Tuning a minibinder against a Wzt C-terminal domain

The surface this binder covers is an exposed edge of a beta sheet, with the hydrophobic side chains and loops around it. It belongs to a Wzt C-terminal domain-containing protein from the Terrabacteria group. The binder has 63 residues and sets a helix and two strands against the target, with its second strand pairing along that edge.

Target sequence: MPEIEYAFLADAADARPGQKFSVLGGGVTRLGGPTFPLRHPHLALVVGLAVSPEEVGSEMELRFTVLTPSGTDMANAQATIVAGGRDGNRDSVLTFALDLWNLSFPEPGDYVIRIVIDGEERKRLALVVEKRDAPARRGARARSAPVTPPFPPTTGQA

Starting binder sequence: DDEEFEKIKKIAEKILKRYKKEAKELEKESGGKIKPYNVRLTGYKNEDTGFFFFIVIFIIQNQ

Modelled complex:
Amino acid sequence: MPEIEYAFLADAADARPGQKFSVLGGGVTRLGGPTFPLRHPHLALVVGLAVSPEEVGSEMELRFTVLTPSGTDMANAQATIVAGGRDGNRDSVLTFALDLWNLSFPEPGDYVIRIVIDGEERKRLALVVEKRDAPARRGARARSAPVTPPFPPTTGQA
Amino acid sequence: DDEEFEKIKKIAEKILKRYKKEAKELEKESGGKIKPYNVRLTGYKNEDTGFFFFIVIFIIQNQ
């Protein structure tokens, strides 16, 4: 079974296998917006696997599940990797990225990305999705505020 | 070696065909509400070491 060397979310990644990878906006752990369902145009899930010489020639199956705060599946991916050849007795690290387009987050809260390798859960990535009022040009329109406050505009709370 | 490479490539191509069939069946069973995306095969060979691999990917988004 391969080991996960790294796994993380980024705004984008160019992770062609067997080359150095590039990451834009790595370390995504929080998203937010004013309305739900919150649509997010793109995330990259970057995964680096260490493959031992003993794992060469075997199929390695990965499953990825994005879970809502209530535990509902909102997105799934699977990948199968088959490797050959060897670098002597050394592990070989391979990196790939999953492009997750147009995710629709139904509610604010703590989301989880589960990573399962050959049927065993190996990692969970946390993603906090927040409801954020837009700090628009209306920041000075807080009710009864005598100054220019940075009040969050909560139109449903008036 | 070249023989090993071709054998493993053929395994990966069979996996790709299976994933494409599964994606088509899932889209049909959902009445088009679930549209699988990025059903693809990618491969690489390290010319310095001879290590190589193929990745077959199947993604379901926008549930």

All the structures and effects described here are computed predictions for the interface, and none is measured. Every mutation is made in the binder, and each design is built from and compared with the running best, initially the starting sequence.

Problem: Does a design with aspartate in place of Glu22, glutamate in place of Phe52 and methionine in place of Phe53 enhance binding?

Solution: No, predicted binding drops sharply. The shorter Asp22 loses the hydrogen bond to target Gln78. Glu52 keeps its backbone bond to target Gly84 but gives up the ring's contact with Gly84 and Gly85. Met53 still meets target Leu94, while trading Ala83 for Pro17. Any of these mutations could contribute.

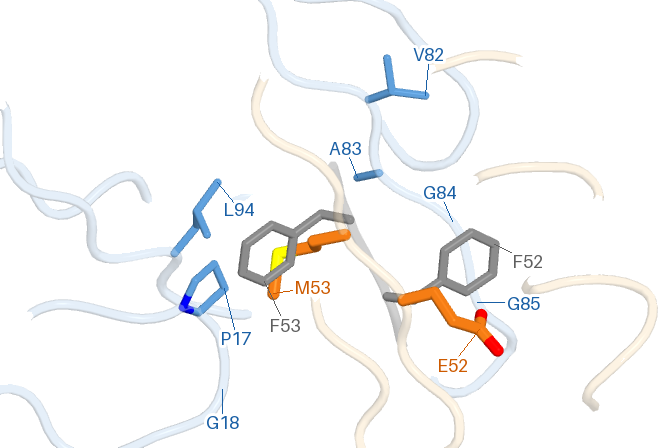
Methionine in place of Phe53 and glutamate in place of Phe52 near target Pro17, Ala83, Gly84, Gly85 and Leu94, with old side chains gray, new ones orange and target residues blue. Dashes in these pictures mark polar contacts in a single prediction; the text follows the consensus of the predictions, so the two can differ.

Problem: Is binding lower or higher with isoleucine in place of Phe52?

Solution: Lower, in the prediction. Isoleucine still touches target Gly84 and Gly85, and small gains and losses elsewhere offer no clear explanation. Glycine leaves the backbone exposed, so a flat ring may cover this stretch better than a branched chain.

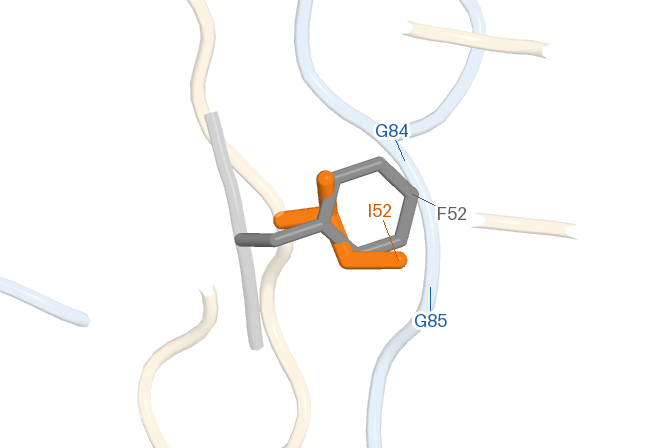
Isoleucine in place of Phe52, beside target Gly84 and Gly85.

Problem: How does a design with leucine in place of Phe54 bind compared with the running best?

Solution: It is predicted to bind far more weakly. The backbone bond to target Val82 survives, but two binder helix residues lose contacts: Glu4 with target Gly84, and Ile15 with target Glu59. Perhaps the ring helps hold the helix in position.

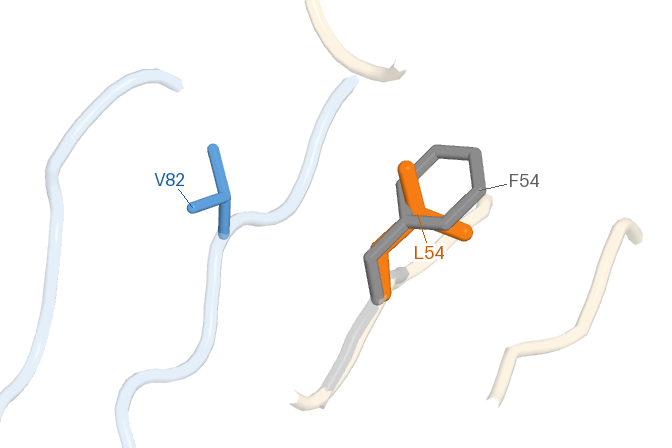
Leucine in place of Phe54, beside target Val82.

Problem: Would a design with leucine in place of Ile8, glutamate in place of Asn38 and aspartate in place of Thr42 bind more weakly or more strongly?

Solution: More strongly, the prediction says. Leu8 keeps the helix in contact with target Val82, and Asp42 rests on target Pro17 as threonine does. Glu38 puts a negative charge near target Asp99, normally a drawback. Elsewhere, binder Ile55 reaches target Ala79 and binder Asn62 bonds to the backbone of target Asp73. No single mutation can take the credit, and all three carry forward in the new running best.

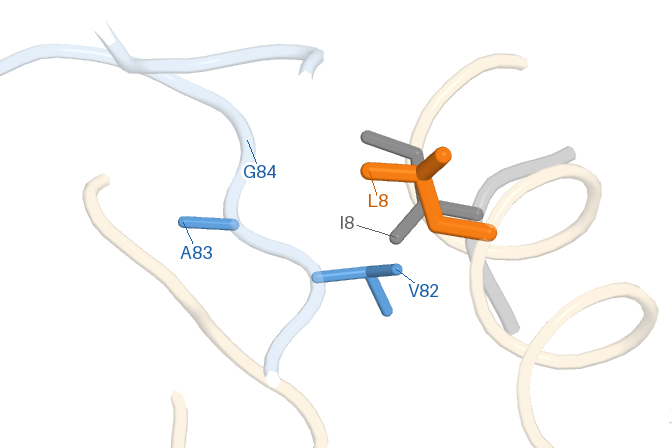
Leucine in place of Ile8, near target Val82, Ala83 and Gly84.

Problem: Might serine in place of Tyr37 be expected to make binding poorer?

Solution: No, predicted binding is similar. Tyrosine lies against target Trp101, whereas serine makes no lasting contact. That aromatic pairing apparently adds little, and the running best keeps Tyr37.

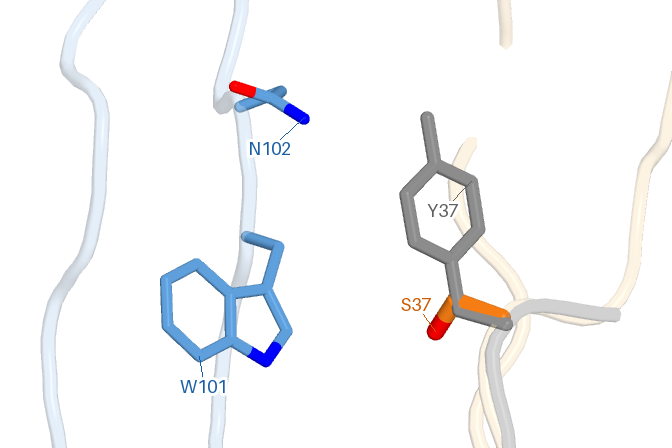
Serine in place of Tyr37, near target Trp101 and Asn102.

Problem: I'm curious: does asparagine in place of Arg40 leave the target bound more firmly?

Solution: No, less firmly in the model. Arginine's long side chain hydrogen-bonds to the backbone of target Ala97, and asparagine probably cannot reach. Binder Glu38 also ends up less close to target Asp99, but any relief from repulsion seems too small to compensate.

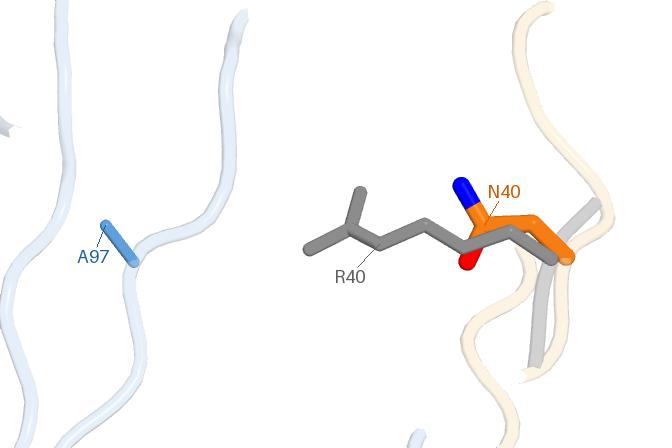
Asparagine in place of Arg40, near target Ala97.

Problem: Does combining serine in place of Glu4, arginine in place of Tyr19 and glutamine in place of Asn46 enhance binding?

Solution: No, it greatly reduces predicted binding. Ser4 loses the contact with target Gly84 and the hydrogen bond to the Gly85 backbone. Arg19 bonds to target Gln78, but gives up tyrosine's packing there and its bond to Thr80. Position 46 has little contact to lose, so the helix mutations are the likelier causes.

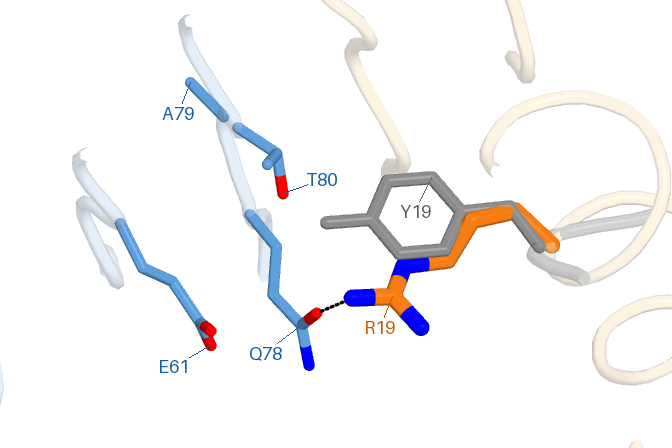
Arginine in place of Tyr19, near target Glu61, Gln78, Ala79 and Thr80.

Problem: With leucine in place of Phe52, is binding lower or higher?

Solution: Predicted binding is lower. Leucine keeps both its backbone bond and its contact with target Gly84, but no longer covers Gly85. As with isoleucine, being hydrophobic seems insufficient, which points to the ring's size or shape.

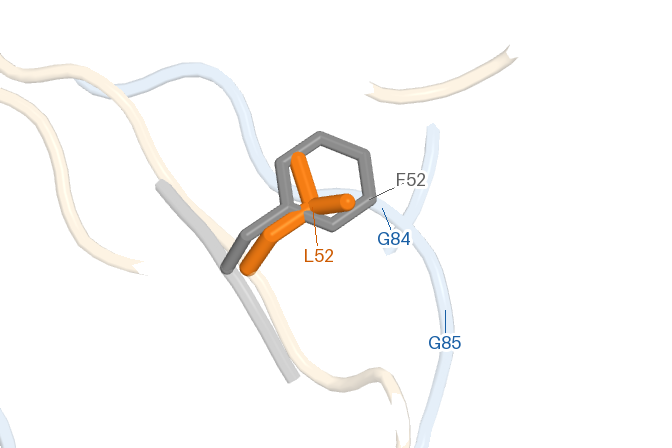
Leucine in place of Phe52, beside target Gly84 and Gly85.

Problem: How does binding compare with the running best given isoleucine in place of Glu4, tyrosine in place of Asn46 and leucine in place of Phe54?

Solution: It is predicted to be much weaker. Ile4 cannot hydrogen-bond to target Gly85 and drops away from Gly84, while Tyr46 only grazes target Gly18. Leu54 keeps its backbone bond to target Val82, but it is already costly alone and could account for much of this loss.

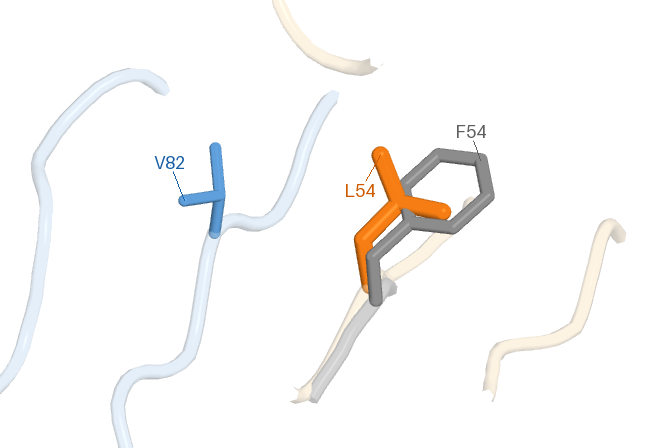
Leucine in place of Phe54, next to target Val82.

Problem: Would proline in place of Gly50, leucine in place of Phe51 and arginine in place of Gln61 make binding weaker or stronger?

Solution: Weaker, according to the model. Pro50 meets target Arg86, and Leu51 lies along the Gly85 to Asp87 loop, leaving phenylalanine's spot on target Ala83 and Ser92. Arg61 preserves the bond to the target Trp101 backbone and adds contact with Leu103. The new contacts may not repay the vacated spot, though these mutations cannot be judged separately.

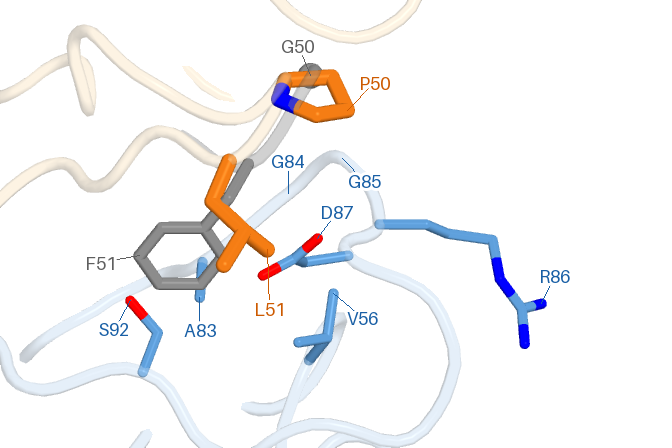
Leucine in place of Phe51 and proline in place of Gly50, near target Ala83, Gly85, Arg86, Asp87 and Ser92.

Problem: Might a design with valine in place of Tyr37 bind more poorly?

Solution: No, binding is expected to be similar. Valine only brushes target Trp101, where tyrosine makes full contact. Together with serine, this suggests a tolerant position. The running best is unchanged.

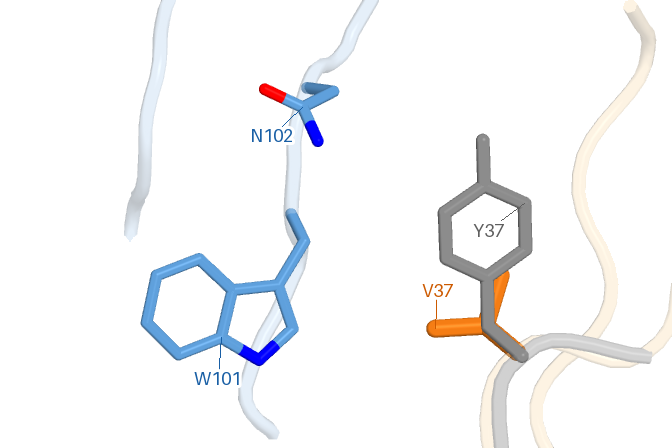
Valine in place of Tyr37, near target Trp101 and Asn102.

Problem: I wonder, does isoleucine in place of Tyr44 hold the target more firmly?

Solution: No, predicted binding is far less firm. Tyrosine spans target Pro17 and Gly18, while isoleucine reaches only Pro17. Aromatic rings sit well against proline and exposed backbone, so this loop probably favors the broad, flat side chain.

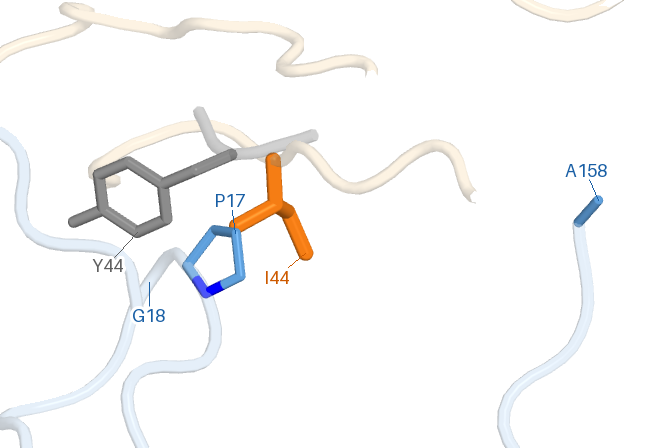
Isoleucine in place of Tyr44, beside target Pro17 and Gly18.

Problem: Does threonine in place of Ile60 enhance binding?

Solution: Yes, it enhances predicted binding. The backbone bond to target Asn76 remains, and isoleucine's side-chain contact with that residue disappears, so no new contact explains the gain. Threonine keeps the branched shape that suits a strand and may be a better neighbor for polar asparagine. Thr60 joins the running best.

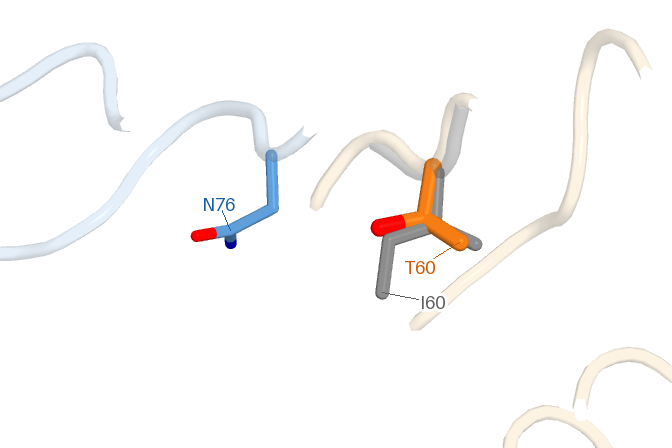
Threonine in place of Ile60, beside target Asn76.

Problem: Is binding lower or higher with glutamate in place of Pro36, isoleucine in place of Gln61 and leucine in place of Asn62?

Solution: Neither; the prediction is essentially the same. Glu36 gains a hydrogen bond to target Asn102. Ile61 swaps the bond to target Trp101 for hydrophobic contact with Leu100 and Leu103. Leu62 touches target Asp73 instead of bonding to it, and stays paired with Met74. Gains and losses may cancel, and none of these mutations is kept.

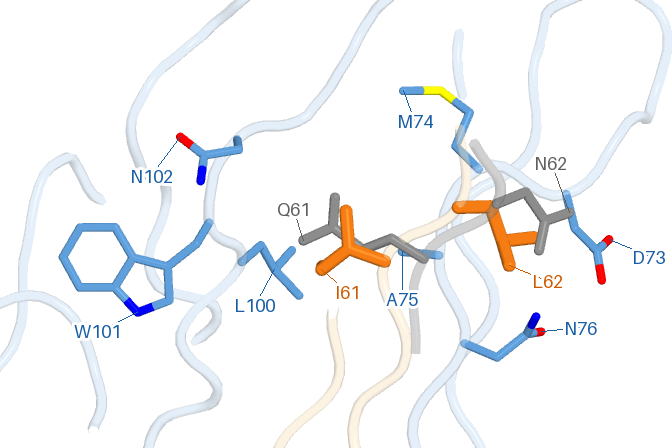
Isoleucine in place of Gln61 and leucine in place of Asn62, near target Asp73, Met74, Leu100 and Trp101.

Problem: How does a design with isoleucine in place of Glu4, alanine in place of Glu38 and leucine in place of Phe52 compare with the running best?

Solution: Its predicted binding is far weaker. Ala38 removes the like charge near target Asp99, but Ile4 forfeits the bond to target Gly85. Leu52 touches both target Gly84 and Gly85 here, yet is unfavorable when tried alone. Binder Tyr19, Phe53 and Phe54 also shed contacts, suggesting a wider loosening.

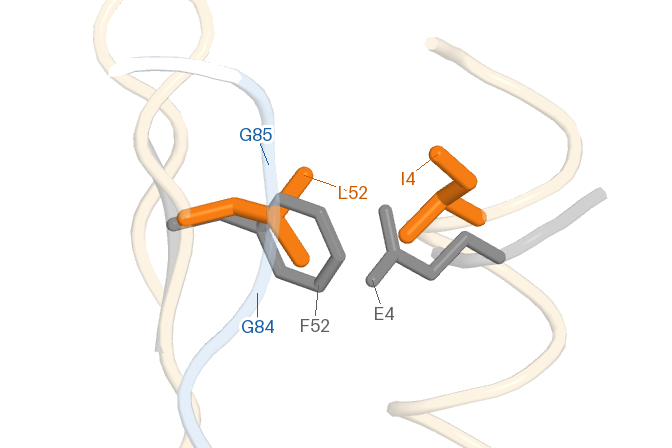
Leucine in place of Phe52 and isoleucine in place of Glu4, near target Gly84 and Gly85.

Problem: Would tyrosine in place of the binder's Val56 give weaker or stronger binding?

Solution: Much weaker, by prediction. Tyrosine keeps the backbone bond to target Thr80 and adds side-chain contact with Thr80 and Val82. However, binder Ile15 loses Thr80 and binder Phe53 loses target Ile81. The bulky ring may crowd its neighbors away from the target.

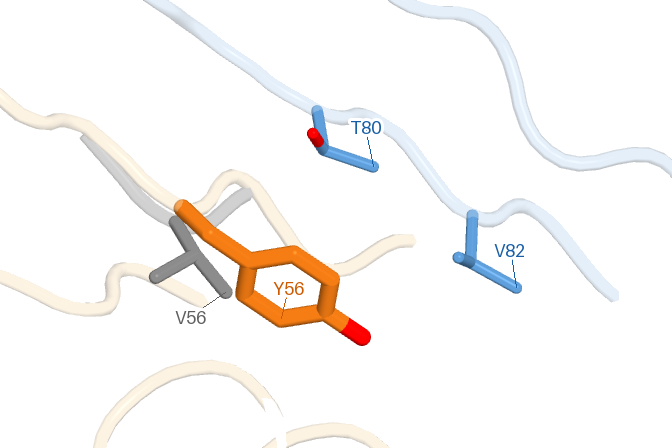
Tyrosine in place of binder Val56, beside target Thr80 and Val82.

Problem: Might serine in place of Phe51, leucine in place of Ile55 and isoleucine in place of the binder's Val56 bind more poorly?

Solution: Yes, poorer binding is expected. Ser51 only skims the target, abandoning the ring's contacts with target Val56, Ala83 and Ser92. Leu55 retains target Phe96 but loses Ala79 and Ile81, while Ile56 adds contact with target Thr80. Thinner hydrophobic coverage is a plausible cause, though no mutation is isolated.

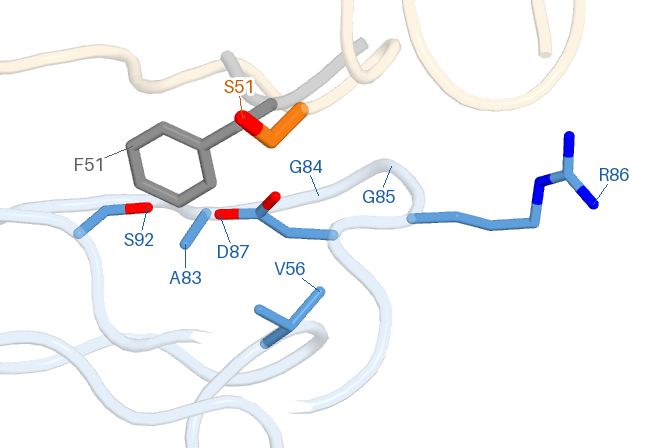
Serine in place of Phe51, near target Val56, Ala83, Gly84 through Asp87 and Ser92.

Problem: I'd like to know: do lysine in place of Leu8, phenylalanine in place of Tyr37 and glycine in place of Phe54 leave the target bound more firmly?

Solution: No, far less firmly in the model. Lys8 moves from target Ala83 to Val82 and bonds to the target Gly57 backbone, and Phe37 touches target Leu100 as well as Trp101. Gly54 loses the contact that phenylalanine makes with Val82 in the running best, and nearby strand residues lose contacts too. Glycine favors strands poorly, and the earlier leucine result makes this position a likely contributor.

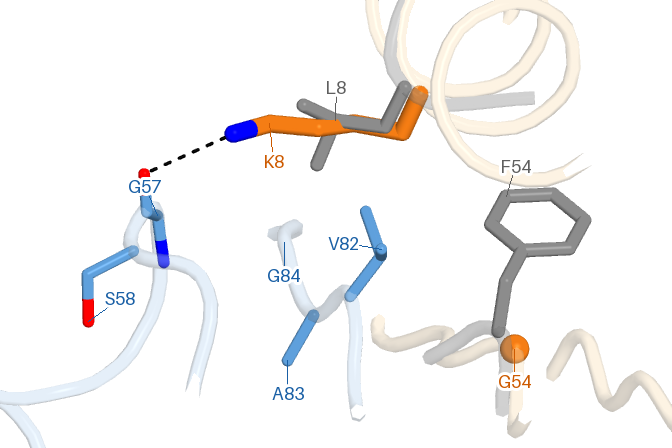
Lysine in place of Leu8 and glycine in place of Phe54, near target Gly57, Val82 and Ala83.

Problem: Does glutamine in place of Glu22 enhance binding?

Solution: No, predicted binding is essentially unaltered. In the running best, Glu22 has only a glancing contact with target Gln78, and glutamine behaves alike. The charge appears unimportant, and Glu22 stays.

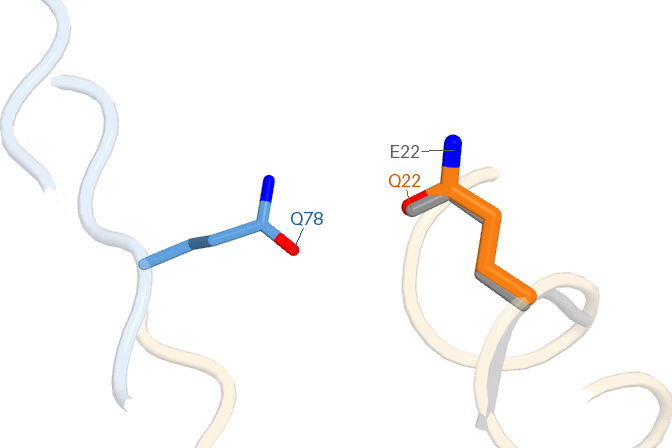
Glutamine in place of Glu22, near target Gln78.

The best design overall carries leucine in place of Ile8, glutamate in place of Asn38, aspartate in place of Thr42 and threonine in place of Ile60. It is predicted to bind far better than the start, with a confidently modelled interface.

Final binder sequence: DDEEFEKLKKIAEKILKRYKKEAKELEKESGGKIKPYEVRLDGYKNEDTGFFFFIVIFITQNQ

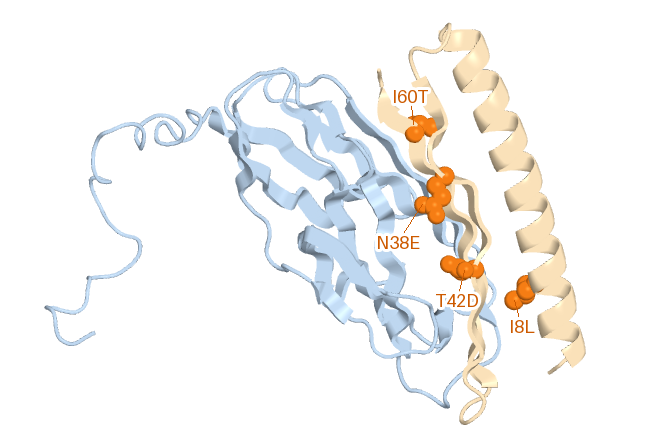
The whole final complex, with the target pale blue, the binder pale orange and side chains that differ from the start as orange spheres.

The predictions favor a binder strand whose even positions from 52 to 62 pair with the target backbone from Gly84 back to Met74. Between them, binder Phe53, Ile55, Ile57 and Ile59 cover hydrophobic target residues, including Ile81, Leu94, Phe96 and Leu98. The clearest side-chain preferences are for aromatic rings: binder Tyr44 over target Pro17 and Gly18, Phe52 over Gly84 and Gly85, and Phe54 beside Val82. A long hydrogen-bond donor is favored at binder position 40, a compact residue at 56, and threonine over isoleucine at 60.

Binder Glu4, Tyr19 and Phe51 also look worth keeping, although they change only in combinations, while positions 22 and 37 tolerate the single substitutions tried. The predictions argue against replacing the key rings with aliphatic chains, shortening Arg40, or forcing a bulky ring into position 56 for the sake of extra contact.